Biochemist: Which surface does this minibinder cover on the septation ring formation regulator EzrA from Mycobacterium?

The target sequence, possibly a single domain, is: MDTLARLFLSSDYQCKILLQHLIHRYDAGELGDGLRSAMEQFAASVQLHQALLEDPAYRQARDEVETLRKHLRSDVEAANQRERELARLRRDAEELHRLRIRVAELESVATSAAYPLHQAGQHEVMLSRRQRRAAERADRKRAN

The starting binder is: MTREEILEILDKIYERQEDTFEIALLGAKSEERRKKIEKIKGIGFKSIITLRKALEELFKKEE

This is the structural model for those sequences.
């Protein structure tokens, strides 16, 4: 059983826990020849697996996979950040739309209050035409 | 350690070895290397299955 114990001490933590328990029961006389043979084959296979973990080709492949996973996580986080920013922009656009409607409402009320009915006919028409022409000129400037 | 705990540990060992062999096969540069890794994988999984069966027989005797 010392051979199994030495093999186990060079193994992964979970392998160590399992084999330590089974070696204890073996020393208590609770193991049959079949279980001992299975334990020895398992310990030998764990040594092959451990040697693979230490292989330079394996380490290089592991490092490449970790690099790709890191890039993937970064890409996912960047996409999530863009989605959150789009949501913010949609909310801001909705708020801006509501504010533009409110400004138009307030401008309509102010125009009616500033130009009583017997005066508003001529005065209101003049102001409205000036506002339209100024807006049209500003739009042309922007387009060019 | 309960029988359920023993079998759970063995299942975790199997899962970890699966991950290792997947990475090793991705990094295999030649068919020779690939065949070597698949042979080690076969030995490993067969040994885990054999150990699991032997433990289940032991657990039956304890009941």
């Amino acid at each position: 059983m010392d051979t199994l114990a030495r093999l186990f001490l060079s193994s992964d933590y979970q392998c160590k826990i399992l084999l330590q328990h089974l070696i204890h029961r073996y020393d208590a006389g609770e193991l049959g020849d079949g279980l001992r043979s299975a334990m020895e084959q398992f310990a030998a296979s764990v040594q092959l697996h451990q040697a693979l973990l230490e292989d330079p080709a394996y380490r290089q492949a592991r490092d490449e996979v970790e690099t790709l996973r890191k890039h993937l996580r970064s890409d996912v986080e960047a996409a999530n950040q863009r989605e959150r920013e789009l949501a913010r922009l949609r909310r801001d656009a909705e708020e801006l739309h509501r504010l533009r409607i409110r400004v138009a409402e307030l401008e309509s009320v102010a125009t009616s209050a500033a130009y009583p009915l017997h005066q508003a006919g001529q005065h209101e028409v003049m102001l409205s035409r000036r506002q339209r022409r100024a807006a049209e000129r500003a739009d042309r400037k922007r387009a060019n | 350690m309960t029988r359920e705990e023993i079998l759970e540990i063995l299942d975790k060992i199997y899962e970890r070895q699966e991950d290792t062999f997947e990475i090793a096969l991705l990094g295999a540069k030649s068919e020779e290397r690939r065949k070597k890794i698949e042979k080690i994988k076969g030995i490993g999984f067969k040994s885990i299955i054999t150990l699991r069966k032997a433990l289940e027989e032991l657990f039956k005797k304890e009941e």

Structural biologist: Its two helices cover a mostly helical surface, including the target's hydrophobic L18, L35, F42, L48 and L52 and polar Q14, S45 and H49. All structures and outcomes here are computed predictions, with no binding measured.

Biochemist: What happens with the binder swaps T20A and E62F?

Structural biologist: This mutant underperforms in silico. In helix 1, T20 hydrogen-bonds to target H49 and touches L52, L53 and Y58; alanine keeps only Y58. In helix 2, phenylalanine forfeits the salt bridge to target R25. Either loss could matter, and the start remains the parent sequence.

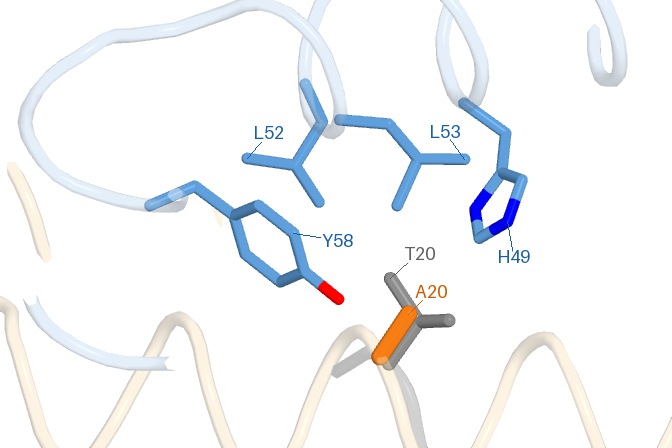
T20A beside target H49, L52, L53 and Y58, with the old side chain gray, the new orange and the target's residues blue. Only one of the repeated predictions is pictured each time, with dashes for its possible hydrogen bonds; the text counts only contacts that most of the models share.

Biochemist: And K12Y with A24L?

Structural biologist: Predicted affinity decreases, so neither is kept. Tyrosine meets target Q14 as lysine did, and leucine adds Y58 to alanine's L52 contact. However, helix 2 loses contacts with target L48 and L35, perhaps because the added bulk shifts the binder.

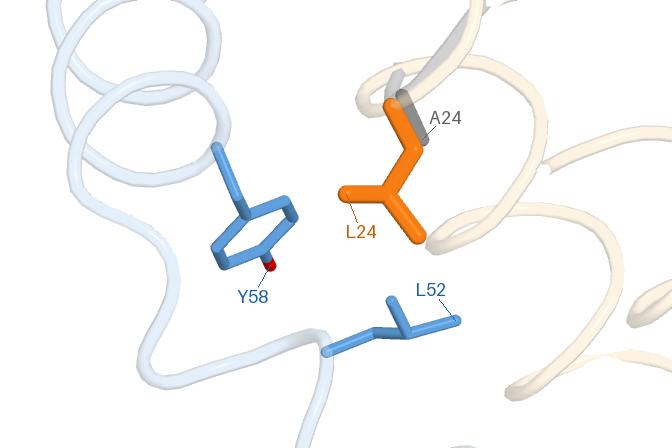
A24L near target L52 and Y58.

Biochemist: What about R3N, K12E and Q17M?

Structural biologist: This mutant outperforms the start in silico and becomes the parent sequence. Asparagine hydrogen-bonds to target R25, which may have repelled the unengaged arginine. Glutamate turns a contact with target Q14 into a hydrogen bond, and methionine keeps H49 while reaching hydrophobic V46. Any of these helix 1 swaps could be responsible.

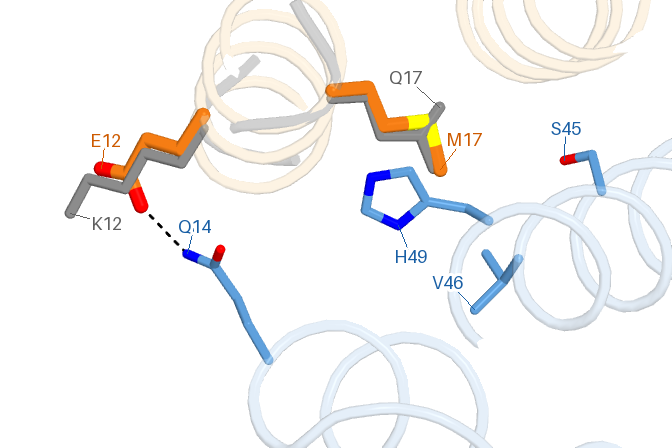
Q17M and K12E with target Q14, S45, V46 and H49.

Biochemist: How do I9R, I23Q and A24M fare?

Structural biologist: They are predicted to be severely damaging and are dropped. Binder I23 rests against target Y58, A61 and R62, whereas glutamine only grazes Y58 and R69. Arginine gains a hydrogen bond to target Q14, and methionine adds L53 and Y58. Lost hydrophobic packing at binder position 23, or crowding at 24, may outweigh those gains.

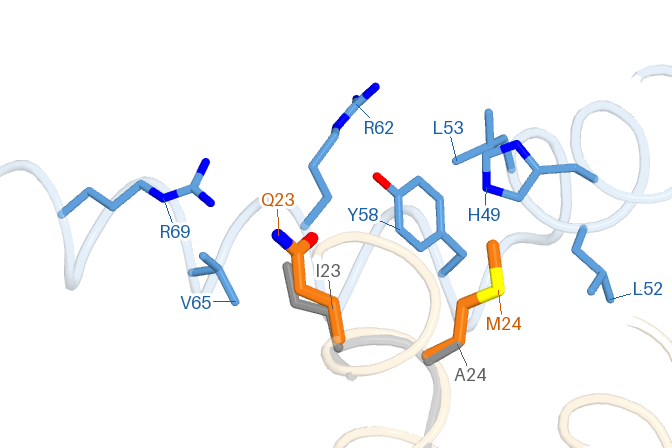
I23Q and A24M among target L52, L53, Y58, R62 and R69.

Biochemist: Suppose we combine R16F and A24E?

Structural biologist: The pair underperforms in silico and is set aside. Phenylalanine trades arginine's salt bridge to target D12 and hydrogen bond to Q14 for contacts with H49 and L53. Glutamate puts a charge against target L52 and Y58, plausibly a poorer match than alanine.

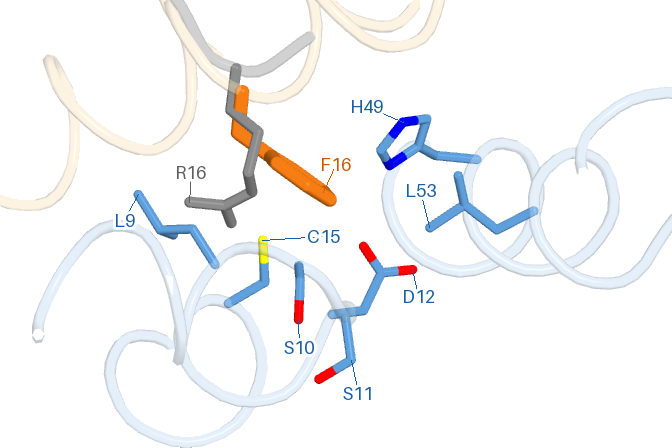
R16F with target D12, H49 and L53.

Biochemist: What do L51N, L55Y and E62M do?

Structural biologist: Predicted affinity decreases sharply, so the parent sequence stays. The leucines cover target L22, L35, A38, M39 and F42, while the glutamate pairs with R25. The mutant cannot be placed reliably, so disruption of that hydrophobic patch is only an inference.

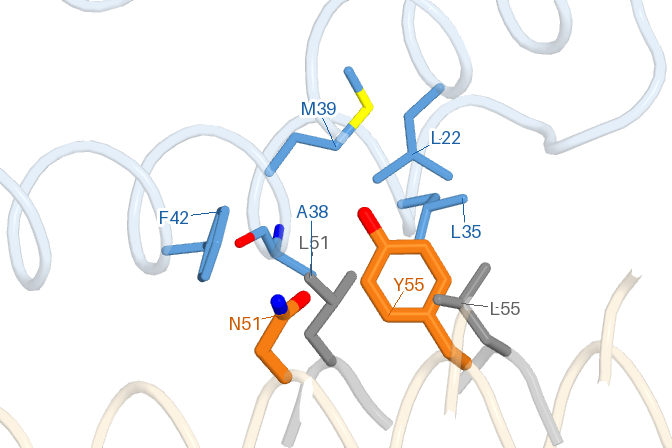
L51N and L55Y with target L22, L35, A38, M39 and F42.

Biochemist: And I13V, M17L and S47L?

Structural biologist: This mutant also underperforms badly in silico and is discarded. In the parent sequence, I13 touches target Q14, C15 and F42, M17 touches V46 and H49, and S47 hydrogen-bonds to S45. Leucine cannot make that bond, and valine has less reach, but without a dependable modelled complex the cause is uncertain.

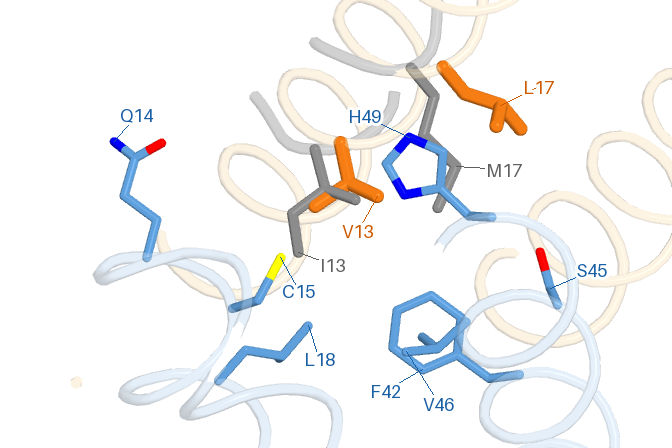
I13V and M17L with target Q14, C15, F42, V46 and H49.

Biochemist: Where do E12K and L58F leave us?

Structural biologist: Predicted affinity is about unchanged, and ties leave the parent sequence in place. Lysine loses the hydrogen bond to target Q14, while phenylalanine spreads from L31 onto E30 and L35. Both effects may be small, or they may cancel.

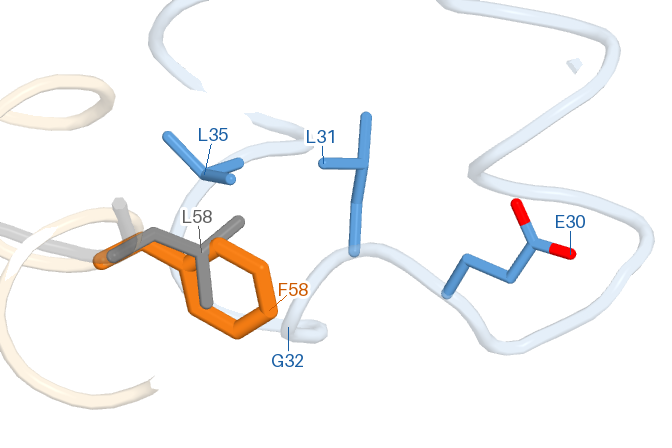
L58F beside target E30, L31 and L35.

Biochemist: How about I9L with L58I?

Structural biologist: They are predicted to be tolerated, without benefit. Leucine preserves the contacts with target Q14 and L18, and isoleucine adds L35 to L31. Nearby contacts come and go, consistent with similar hydrophobic side chains settling differently.

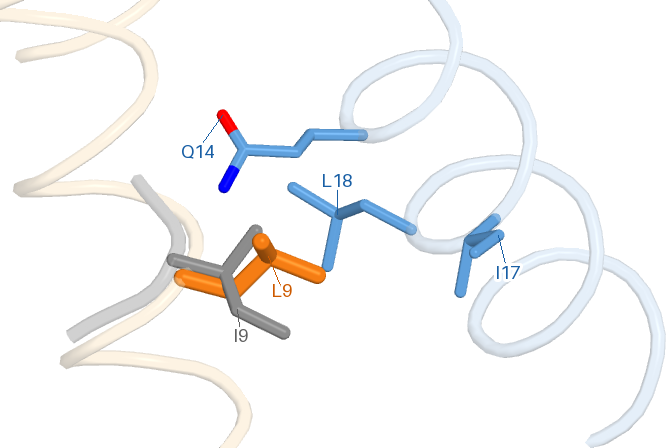
I9L near target Q14, I17 and L18.

Biochemist: What comes of L10F, F21Y and L58N?

Structural biologist: The mutant matches the parent sequence in silico. Phenylalanine adds target L22 to L18 and F42, tyrosine keeps L52 but loses H49, and asparagine keeps L31 and adds L35. Binder T20 loses its hydrogen bond while D19 gains a salt bridge to target R69, possibly an even trade.

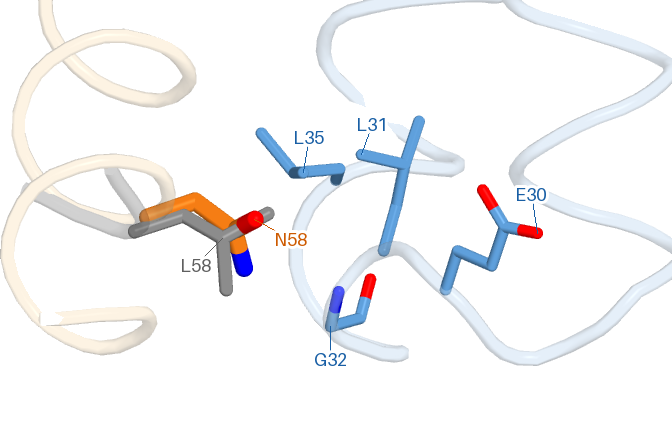
L58N beside target E30, L31, G32 and L35.

Biochemist: And G44I with A54L?

Structural biologist: Predicted affinity increases, making this the parent sequence. In helix 2, glycine hardly reaches target S45, whereas isoleucine lies against S45, L48 and H49. Leucine touches target L35, as alanine did. Filling the space beside glycine is an appealing explanation, although neither swap appears alone.

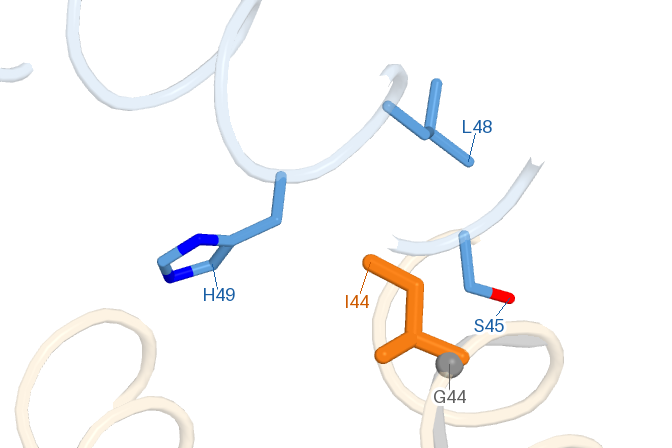
G44I with target S45, L48 and H49.

Biochemist: From there, what do I40K and L58N do?

Structural biologist: Predicted affinity holds steady. Lysine retains isoleucine's contact with target L48, presumably through its hydrocarbon stem. Asparagine keeps target L31 and hydrogen-bonds to the loop backbone at E30 and G32, perhaps only repaying the cost of shedding water.

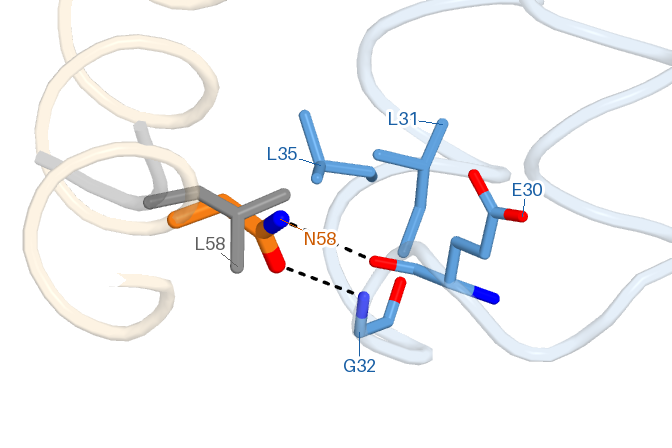
L58N with target E30, L31, G32 and L35.

Biochemist: What if I40K accompanies T20S instead?

Structural biologist: That is predicted to be neutral. Lysine again touches target L48. Serine loses threonine's contact with target L52 but keeps the H49 hydrogen bond, suggesting that the hydroxyl matters more than the methyl group.

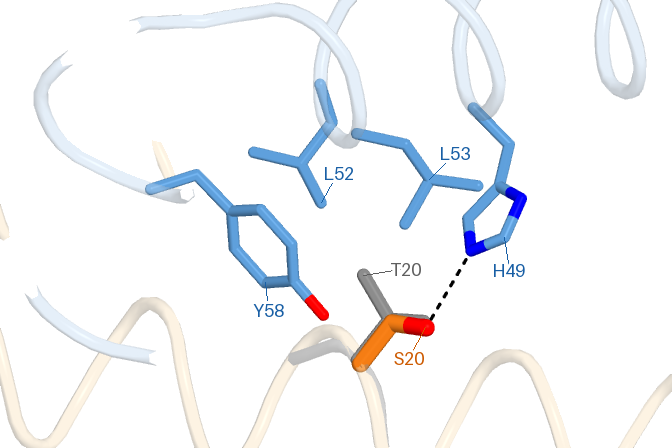
T20S near target H49, L52 and Y58.

Biochemist: How does I6V with K53R compare?

Structural biologist: It comes out level in silico. The shorter valine keeps target L18 but gives up H21 and L22, so those contacts appear dispensable here. Neither lysine nor arginine at binder position 53 consistently reaches the target.

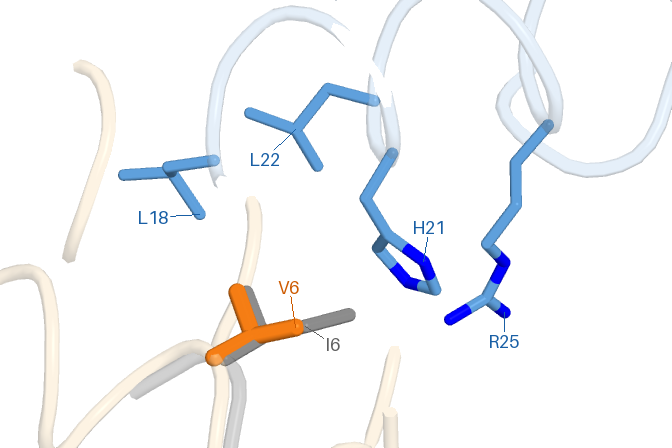
I6V beside target L18, H21 and L22.

Biochemist: And D19E with T20S?

Structural biologist: Predicted affinity barely moves. Neither acidic side chain holds a lasting target contact. Serine has less packing than threonine but still touches target Y58 and hydrogen-bonds to H49, again pointing to the hydroxyl.

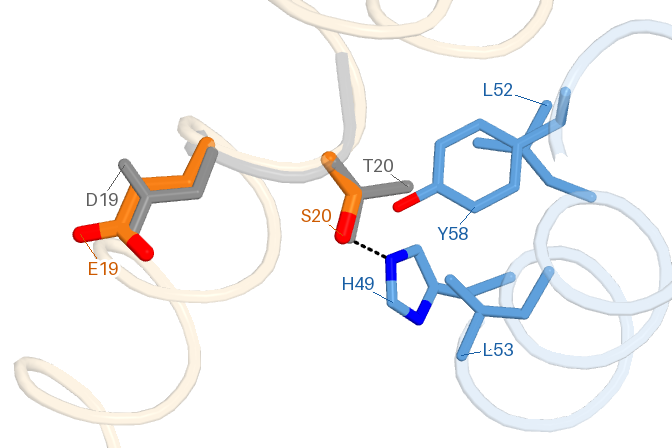
T20S and D19E with target H49, L52, L53 and Y58.

Biochemist: What about I44L and L51K?

Structural biologist: They are predicted to be highly damaging and are not kept. Binder I44 sits against target S45, L48 and H49, and L51 against A38 and F42. No trustworthy arrangement emerges for the mutant. Burying lysine's charge is a likely cost, though leucine's different branching could contribute.

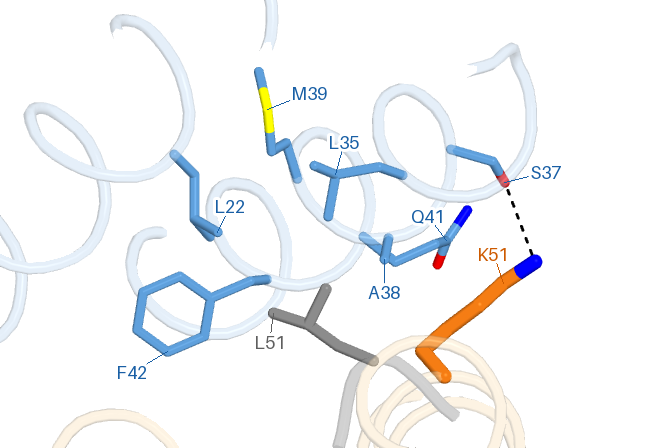
L51K among target L35, A38, M39 and F42.

Biochemist: What follows from I9T, D19E and L58Q?

Structural biologist: The mutant ties with the parent sequence in silico. Threonine preserves isoleucine's contacts with target Q14 and L18. Glutamate gains a salt bridge to target R69, and glutamine keeps L31 while bonding to the E30 and G32 backbone. These added contacts don't explain the flat result.

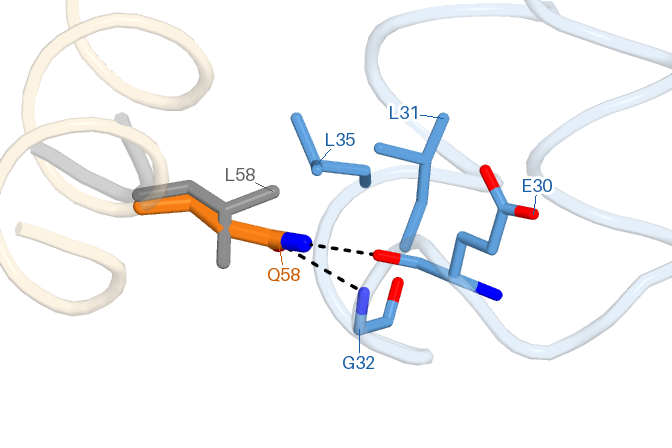
L58Q beside target E30, L31 and G32.

Biochemist: And R16E, M17R and L58N?

Structural biologist: They are predicted to be tolerated, with no gain. Binder position 16 switches its hydrogen bond from target Q14 to S11. Arginine keeps methionine's contact with target H49 and adds a hydrogen bond, while asparagine again engages the loop backbone. These polar partners seem to accept varied side chains.

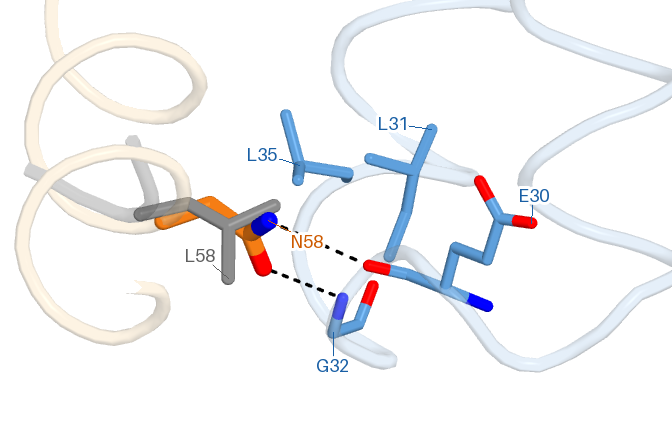
L58N near target E30, L31, G32 and L35.

Biochemist: Which design comes out best overall?

Structural biologist: The one carrying R3N, K12E, Q17M, G44I and A54L, which far outperforms the start in silico and has a confidently predicted interface.

Its sequence is: MTNEEILEILDEIYERMEDTFEIALLGAKSEERRKKIEKIKGIIFKSIITLRKLLEELFKKEE

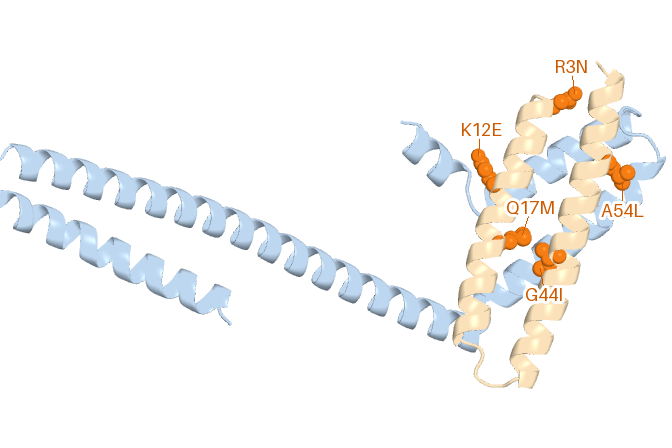
The final complex, with the target pale blue, the binder pale orange and side chains that differ from the start as orange spheres.

Biochemist: So what does this target want from a binder?

Structural biologist: The predictions favor a hydrophobic face on helix 2: I44 against target L48 and H49, L51 against A38 and F42, and L54 and L55 against L35, with S47 hydrogen-bonding to target S45. On helix 1, they favor I13 beside target C15, a hydroxyl at position 20 for H49, and I23 and a small A24 against Y58. Binder N3, E12 and M17 help as a group, although the latter two appear replaceable, and positions 40 and 58 accept polar side chains.

They argue against polar replacements at binder positions 23 and 51, larger residues at 24, and losing the hydroxyls at 20 and 47 or E62's salt bridge to target R25. Each of those swaps comes with others, so the individual lessons remain inferences.